Interviewer: What is the target, and where does the binder sit?

Designer: It is the IL-18 binding protein of Cervidpoxvirus. Our binder, a nanobody, is modelled against strands and loops that present tyrosines and aliphatic side chains among polar neighbours. All structures and binding effects here are computed, and would need confirming by experiment.

Interviewer: The target sequence is: MIKGILIFSIIYFTAVYGKNDCVKKRDLVIHVPTKQTEETILECRGTTYFKQYGYVYWIIGDNMLVNQADKNHYSENLQIPTKKTDCYNLPEAYLTLKNITEEMKHTKISCVLVDLKTPLKETIILQNIWDCFNTSSYSLP

The starting nanobody is: QVQLQESGGGLVQPGGSLRLSCAASGTISRLQVSGWYRQAPGKERELVASIIPGDYLLYAESVEGRFTISRDNVKNTLYLQMNSLKPEDTAMYYCRDLITLSWGQGTQVTVSS

Predicted complex (target, then binder):
């Protein structure tokens, strides 16, 4: 009796505890290098709990796909198939910027996560981000 | 801005077929990255099929092999060919431009005997 009760309690506890670990998380992050280089690579990293479906991609300006942009300045690498974990699908896309002009630094750059829910979108302007890093460097008395 | 108008919904028997159309007008997107969503009563809206950059086609598992998404660049029109329809495909179907994130108004698909 006592051994039987303990065994059932242990098995029940581990089954319930282990099954409820995955939070329904959706996230989108853009990583920008702190310094401009000859070939600057932006990373877009998505997280979605839809393990069978999810992708990210880049938009230049308001509505230009990278494959419609000047290839001397922009190229995109989508990770397909996407990386998966036990709980999540982790799509990644890389935007390579070459010969960056002043116009490019002030152009909106966005990444979009599409899964089975409403898409997420993150937008940056390179000059704003790089001014933040430069201001932090120069603001020390 | 983009304006989207769906058509081609209707009532159909199980096993039947329908072809949905989505005409884009107004601006600059030609539905290069776009998708079809559906919403059944009491459920959240879900993606059915999409075209992503590089012209890759992605499908929800429940429709793969039965539905085909395509685009006509001359007509600026997105299509969803729906074959082997089942009662669980009954929903309002929406077109979406995934660059502008604009929605259409929807077209009803009802699959019943």
């Amino acid at each position: 009796m006592i051994k039987g009760i303990l065994i059932f309690s242990i098995i029940y506890f581990t089954a319930v505890y282990g099954k409820n670990d995955c939070v329904k998380k959706r996230d989108l992050v853009i990583h920008v290098p702190t310094k401009q280089t000859e070939e600057t690579i932006l990373e877009c990293r998505g997280t979605t709990y839809f393990k069978q479906y999810g992708y990210v991609y880049w938009i230049i300006g308001d509505n230009m796909l990278v494959n419609q942009a000047d290839k001397n300045h922009y190229s995109e690498n989508l990770q397909i198939p996407t990386k998966k974990t036990d709980c999540y699908n982790l799509p990644e896309a890389y935007l390579t910027l070459k010969n960056i002009t002043e116009e490019m630094k002030h152009t909106k750059i966005s990444c979009v996560l599409v899964d089975l829910k409403t898409p997420l979108k993150e937008t940056i302007i390179l000059q704003n981000i790089w001014d933040c890093f430069n201001t932090s460097s120069y603001s020390l008395p | 801005q983009v304006q989207l108008q769906e058509s081609g919904g209707g009532l159909v028997q199980p096993g039947g077929s329908l072809r949905l159309s989505c005409a884009a007008s107004g601006t600059i997107s030609r539905l290069q990255v776009s998708g079809w969503y559906r919403q059944a009563p009491g459920k959240e809206r879900e993606l059915v099929a999409s075209i992503i950059p590089g012209d890759y086609l992605l499908y929800a598992e429940s429709v793969e092999g039965r539905f085909t998404i395509s685009r006509d660049n001359v007509k600026n029109t997105l299509y969803l060919q729906m074959n082997s329809l089942k009662p669980e495909d009954t929903a309002m179907y929406y077109c979406r431009d995934l660059i502008t994130l604009s929605w259409g108004q929807g077209t009803q698909v009802t699959v019943s005997s």

Numbering is sequential along each chain, with no antibody scheme, and the baseline is the best design so far. Is the nanobody's Leu98→Tyr mutant predicted to retain, exceed or fall short of the starting binding?

Designer: It falls short. In CDR3, Leu98 lies against target Val114 and makes a backbone hydrogen bond to target Tyr57. Tyrosine keeps both and adds packing with Tyr57, so the contacts alone don't explain the loss. The ring may be too bulky.

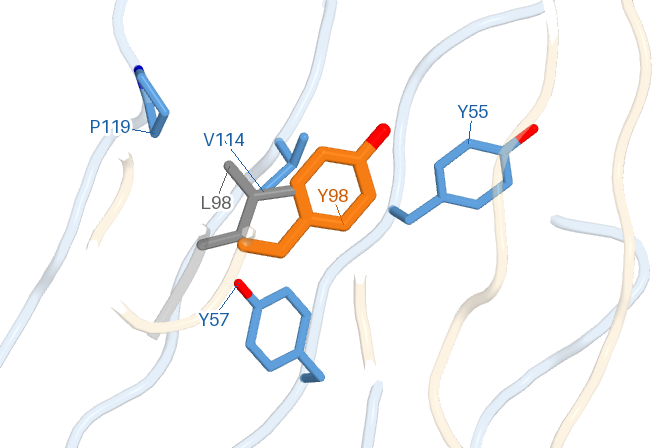
Leu98→Tyr, with the old side chain gray, the new one orange, and target Tyr55, Tyr57, Val114 and Pro119 blue. Dashes in these pictures mark polar contacts in a single prediction; some don't hold up in repeat predictions, and the text doesn't count them.

Interviewer: Is predicted binding diminished in the Leu58→Met mutant?

Designer: No, it is enhanced. Both side chains at this CDR2 position rest against target Tyr53 and Tyr55. Flexible, unbranched methionine probably settles better against the rings. Met58 joins the baseline.

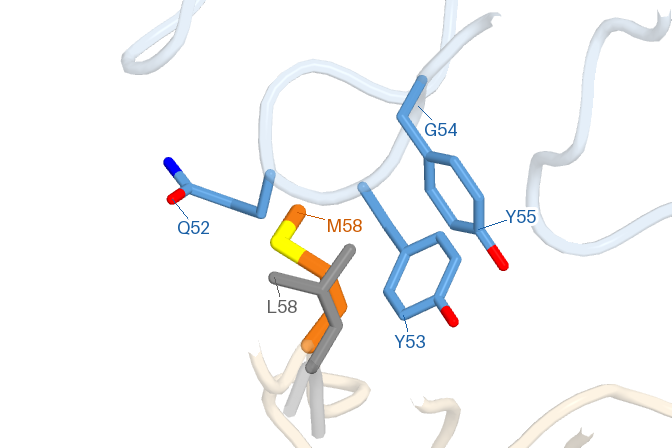
Leu58→Met beside target Tyr53, Gly54 and Tyr55.

Interviewer: Is the nanobody expected to bind better with Ile28→Asn?

Designer: No, about the same. In these models neither residue at this CDR1 position holds a lasting contact with the target. Framework Glu61 gains contact with target Tyr53, without evident benefit. Ile28 stays.

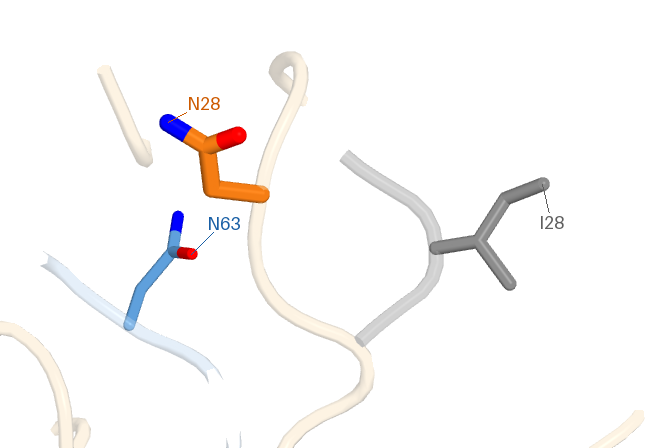
Ile28→Asn near target Asn63, with the old binder laid onto the new pose.

Interviewer: Does Tyr59→Glu make a better or a worse predicted binder?

Designer: Neither; it stays comparable. Tyr59 in CDR2 only grazes target Tyr53. Glutamate makes a backbone hydrogen bond to it, and binder Glu61 again meets that tyrosine. Added contacts need not bring a gain, and the baseline stands.

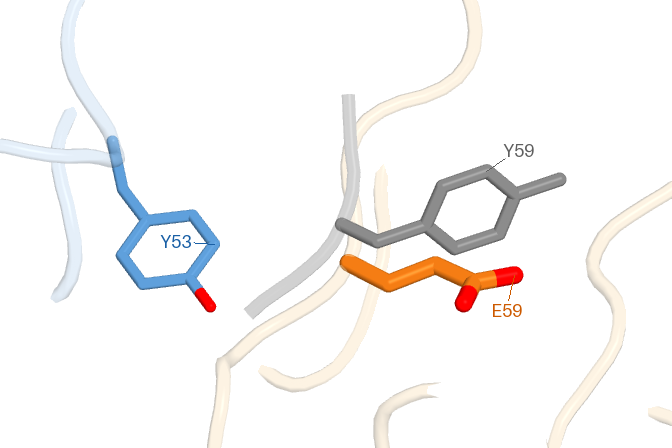
Tyr59→Glu beside target Tyr53.

Interviewer: True or false: Ile51→Thr changes modelled binding very little.

Designer: False; it deteriorates. Ile51 in CDR2 has no stable target contact, while threonine adds a backbone hydrogen bond to target Tyr55, and binder Met58 reaches target Gly54. That doesn't explain the decline. Perhaps isoleucine supports the loop from within the nanobody.

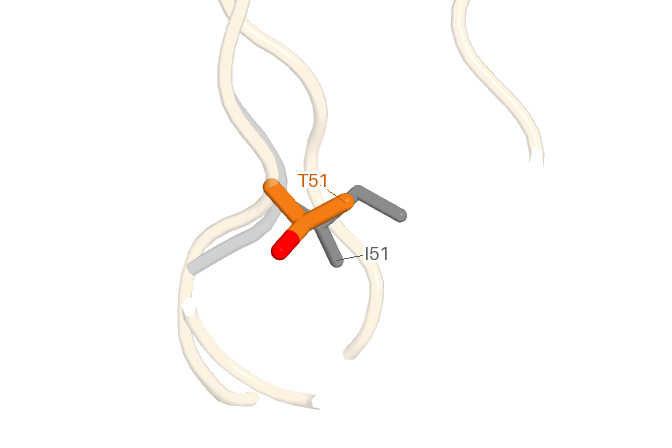
Ile51→Thr, with no target residue close enough to be drawn.

Interviewer: Does Ile99→Asn retain, exceed or fall short of the baseline's computed binding?

Designer: It falls far short. Ile99 in CDR3 sits against target Asn63 and Leu65. Asparagine still touches both and hydrogen-bonds to the Asn63 backbone, but binder Gln32 loses its packing with Leu65. The new bond probably cannot repay the cost of stripping water from an amide beside a leucine.

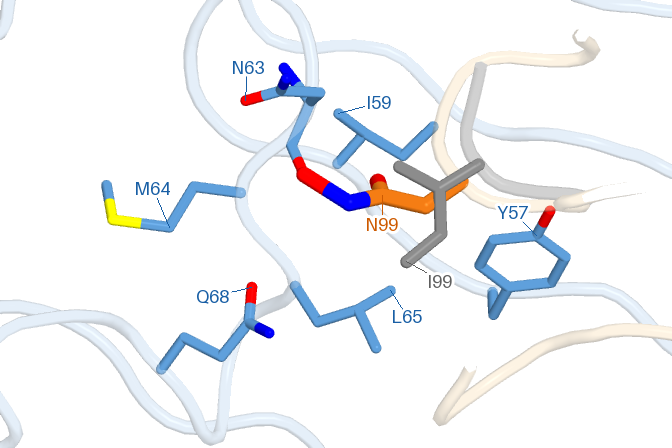
Ile99→Asn among target Tyr57, Ile59, Asn63 and Leu65.

Interviewer: Is predicted binding diminished with Met58→Ile?

Designer: Yes, diminished. Isoleucine still meets target Tyr53 and Tyr55, though binder Gln32 slips off target Leu65. Since leucine and isoleucine both trail methionine with the same partners, shape seems to matter beyond hydrophobicity.

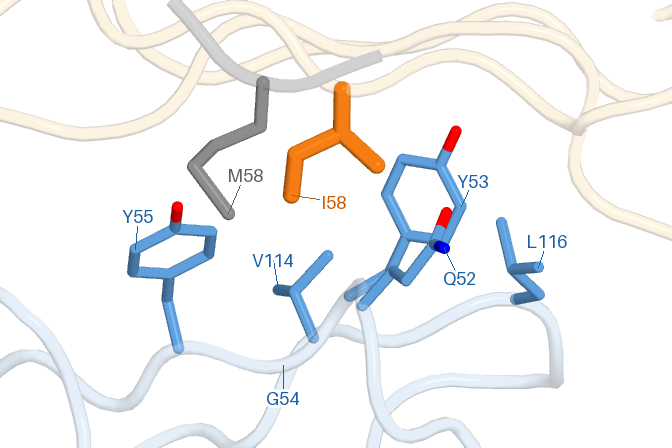
Met58→Ile near target Tyr53, Tyr55, Val114 and Leu116.

Interviewer: Should the nanobody bind better with Gln32→Glu?

Designer: No, the prediction is about the same. Either residue in CDR1 touches target Leu65 and hydrogen-bonds to target Gln68. Both can accept a hydrogen bond, which may be why the charge matters little. Gln32 stays.

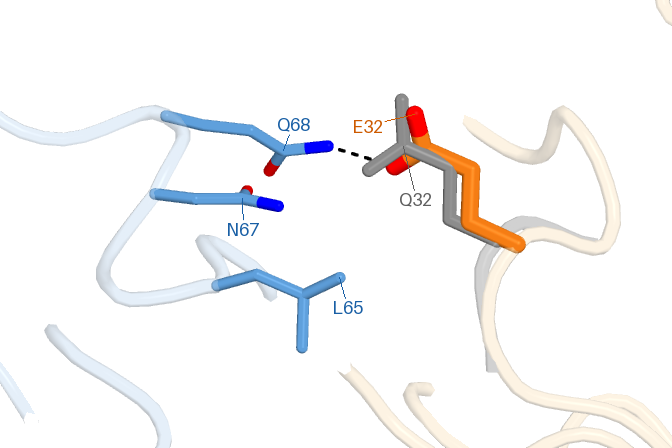
Gln32→Glu beside target Leu65, Asn67 and Gln68.

Interviewer: Does Leu101→Phe give a better or a worse binder in the model?

Designer: A better binder. Leu101 in CDR3 contacts target Pro119, whereas phenylalanine also reaches target Val112 and Lys121. The broad ring plausibly covers more nonpolar surface, including the lysine's carbon chain. Binder Tyr59 also gains a backbone hydrogen bond to target Tyr53. Phe101 is carried forward with Met58.

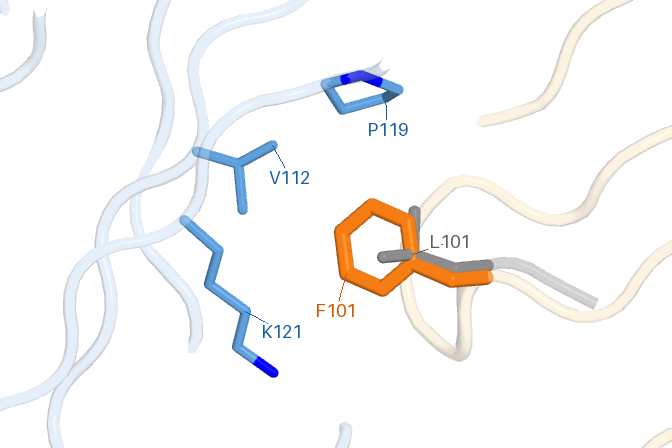
Leu101→Phe with target Val112, Pro119 and Lys121.

Interviewer: True or false: against that baseline, Leu98→Phe changes predicted binding very little.

Designer: False; it deteriorates sharply. The backbone bond to target Tyr57 and the contact with target Val114 survive. Elsewhere, binder Leu47 loses its backbone hydrogen bond with target Leu116, and binder Tyr59 and Glu61 lose theirs to target Tyr53. Binder Leu47 and Pro53 newly touch target Tyr53 and Leu78, respectively. With tyrosine also unfavorable here, I infer that a ring fits poorly and may shift the nanobody.

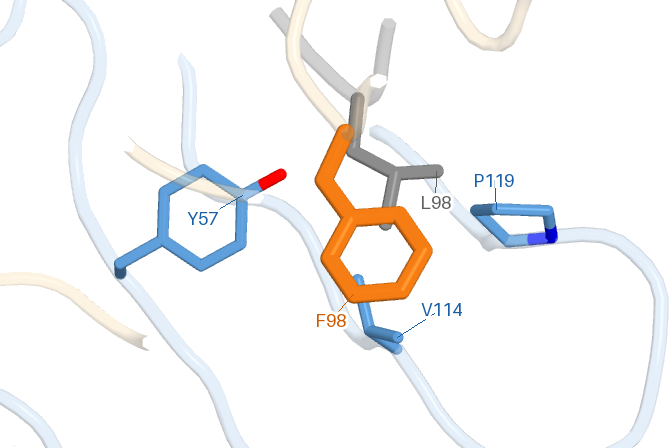
Leu98→Phe with target Tyr57, Val114 and Pro119.

Interviewer: Does Ile28→Met retain, exceed or fall short of the baseline's expected binding?

Designer: It retains it. Ile28 touches target Asn63 in this baseline, and so does methionine. Binder Leu47 loses its backbone bond with target Leu116 at no apparent cost. The mutation is not kept.

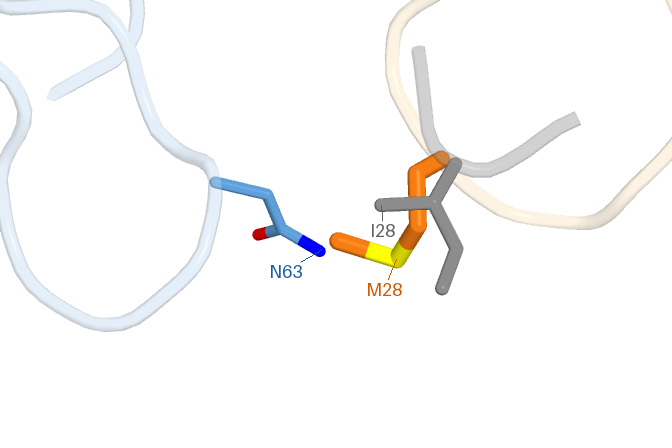
Ile28→Met beside target Asn63.

Interviewer: With Phe101 in place, does Gln32→Glu diminish computed binding?

Designer: No, it is undiminished, though no better. Glutamate again preserves the contact with target Leu65 and the bond to target Gln68, while binder Tyr59 loses its backbone bond to target Tyr53. The baseline is unchanged.

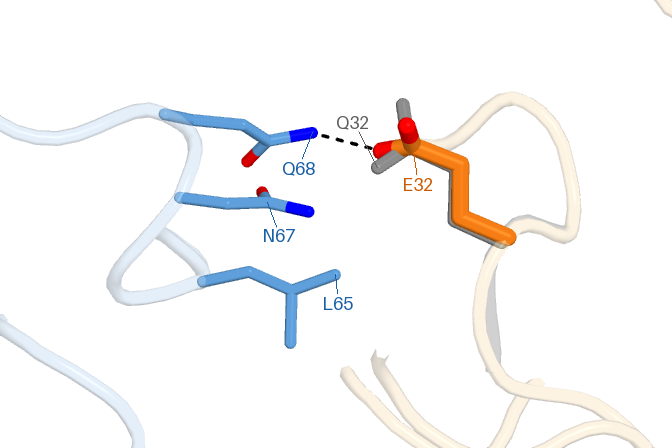
Gln32→Glu with target Leu65, Asn67 and Gln68.

Interviewer: Is the nanobody predicted to bind better with Ile52→Leu?

Designer: Yes, better. Ile52 in CDR2 leans on target Tyr55, and leucine spans both Tyr55 and target Val114. Binder Pro53 gains a backbone hydrogen bond to Tyr55, and binder Tyr56 trades target Ile80 for that same ring. Meanwhile, binder Met58 and Leu98 let go of Tyr55 and Val114, respectively. Moving the branch one carbon outward may let the loop seat more snugly. Leu52 enters the baseline.

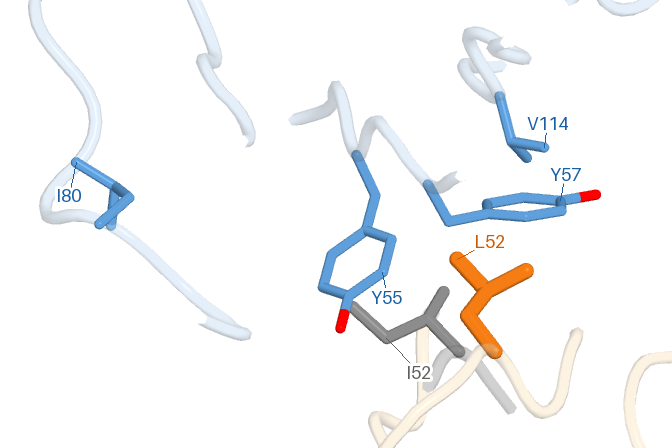
Ile52→Leu among target Tyr55, Tyr57, Ile80 and Val114.

Interviewer: On this baseline, does Ile28→Asn make a better or a worse predicted binder?

Designer: Neither; it stays comparable. Asparagine gives up isoleucine's contact with target Asn63, suggesting that this contact contributes little. Ile28 remains.

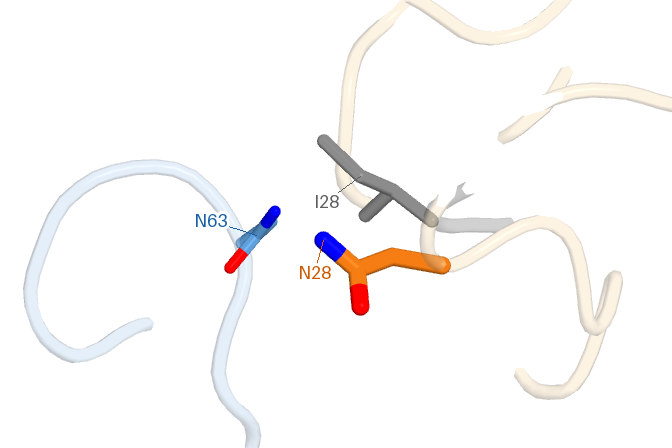
Ile28→Asn near target Asn63.

Interviewer: True or false: Ile28→Leu changes modelled binding very little.

Designer: True. Leucine merely brushes target Asn63, where isoleucine rests against it. This fits a tolerant position at the interface's edge, and the baseline holds.

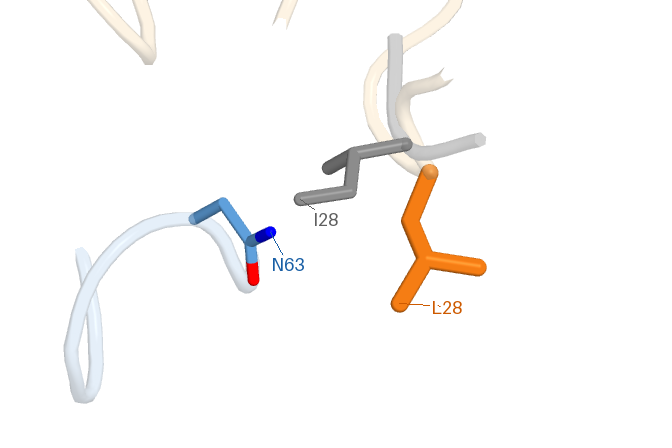
Ile28→Leu near target Asn63.

Interviewer: Does Phe101→Ile retain, exceed or fall short of the baseline's predicted binding?

Designer: It falls short. Isoleucine loses target Pro119 and hardly reaches target Val112 and Lys121. Binder Arg96 picks up Pro119, while binder Met58 loses target Gly54. Like leucine, isoleucine seems too small to cover this patch.

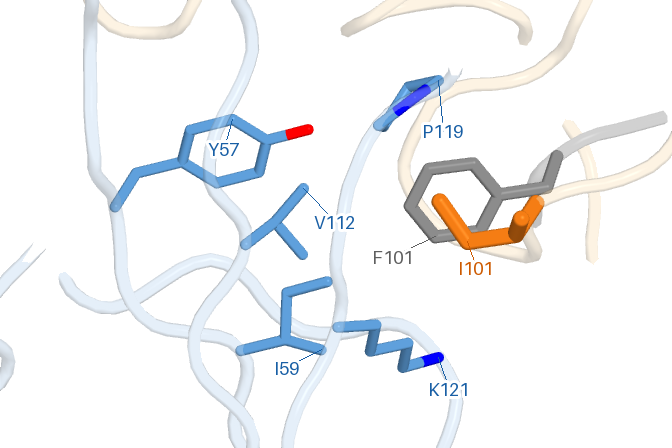
Phe101→Ile near target Ile59, Val112, Pro119 and Lys121.

Interviewer: Which design is best overall?

Designer: The one combining Ile52→Leu, Leu58→Met and Leu101→Phe. It is predicted to bind far better than the start, with a confidently modelled interface. Its sequence is: QVQLQESGGGLVQPGGSLRLSCAASGTISRLQVSGWYRQAPGKERELVASILPGDYLMYAESVEGRFTISRDNVKNTLYLQMNSLKPEDTAMYYCRDLITFSWGQGTQVTVSS

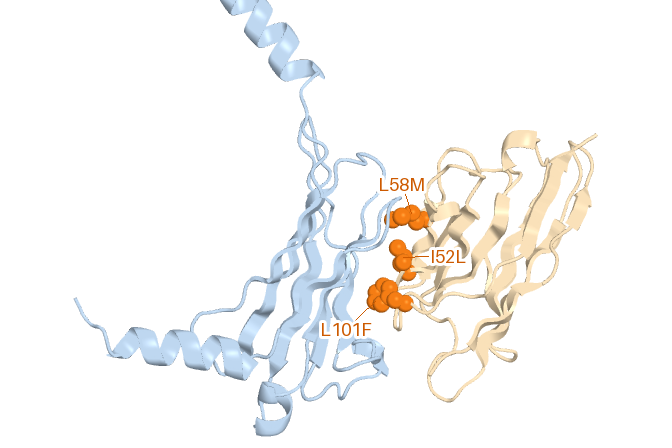
The final complex, with the target pale blue, the binder pale orange, and the changed side chains Leu52, Met58 and Phe101 as orange spheres.

Interviewer: So what does this target want from a binder?

Designer: The predictions favor nonpolar side chains of particular shapes in CDR2 and CDR3. In CDR2, that means leucine at 52 to bridge target Tyr55 and Val114, and flexible methionine at 58 beside target Tyr53. In CDR3, it means compact leucine at 98, isoleucine at 99 against target Asn63 and Leu65, and phenylalanine at 101 across target Val112, Pro119 and Lys121.

Binder Val33 against target Tyr57 and Leu65, and the salt bridge from binder Glu44 to target Lys117, appear in both the starting and final designs, but their worth is untested. Binder positions 28, 32 and 59 tolerate the mutations tried.

The predictions disfavor aromatic rings at 98, polar replacements such as threonine at 51 or asparagine at 99 even when they add a hydrogen bond, and leucine or isoleucine at 58 and 101.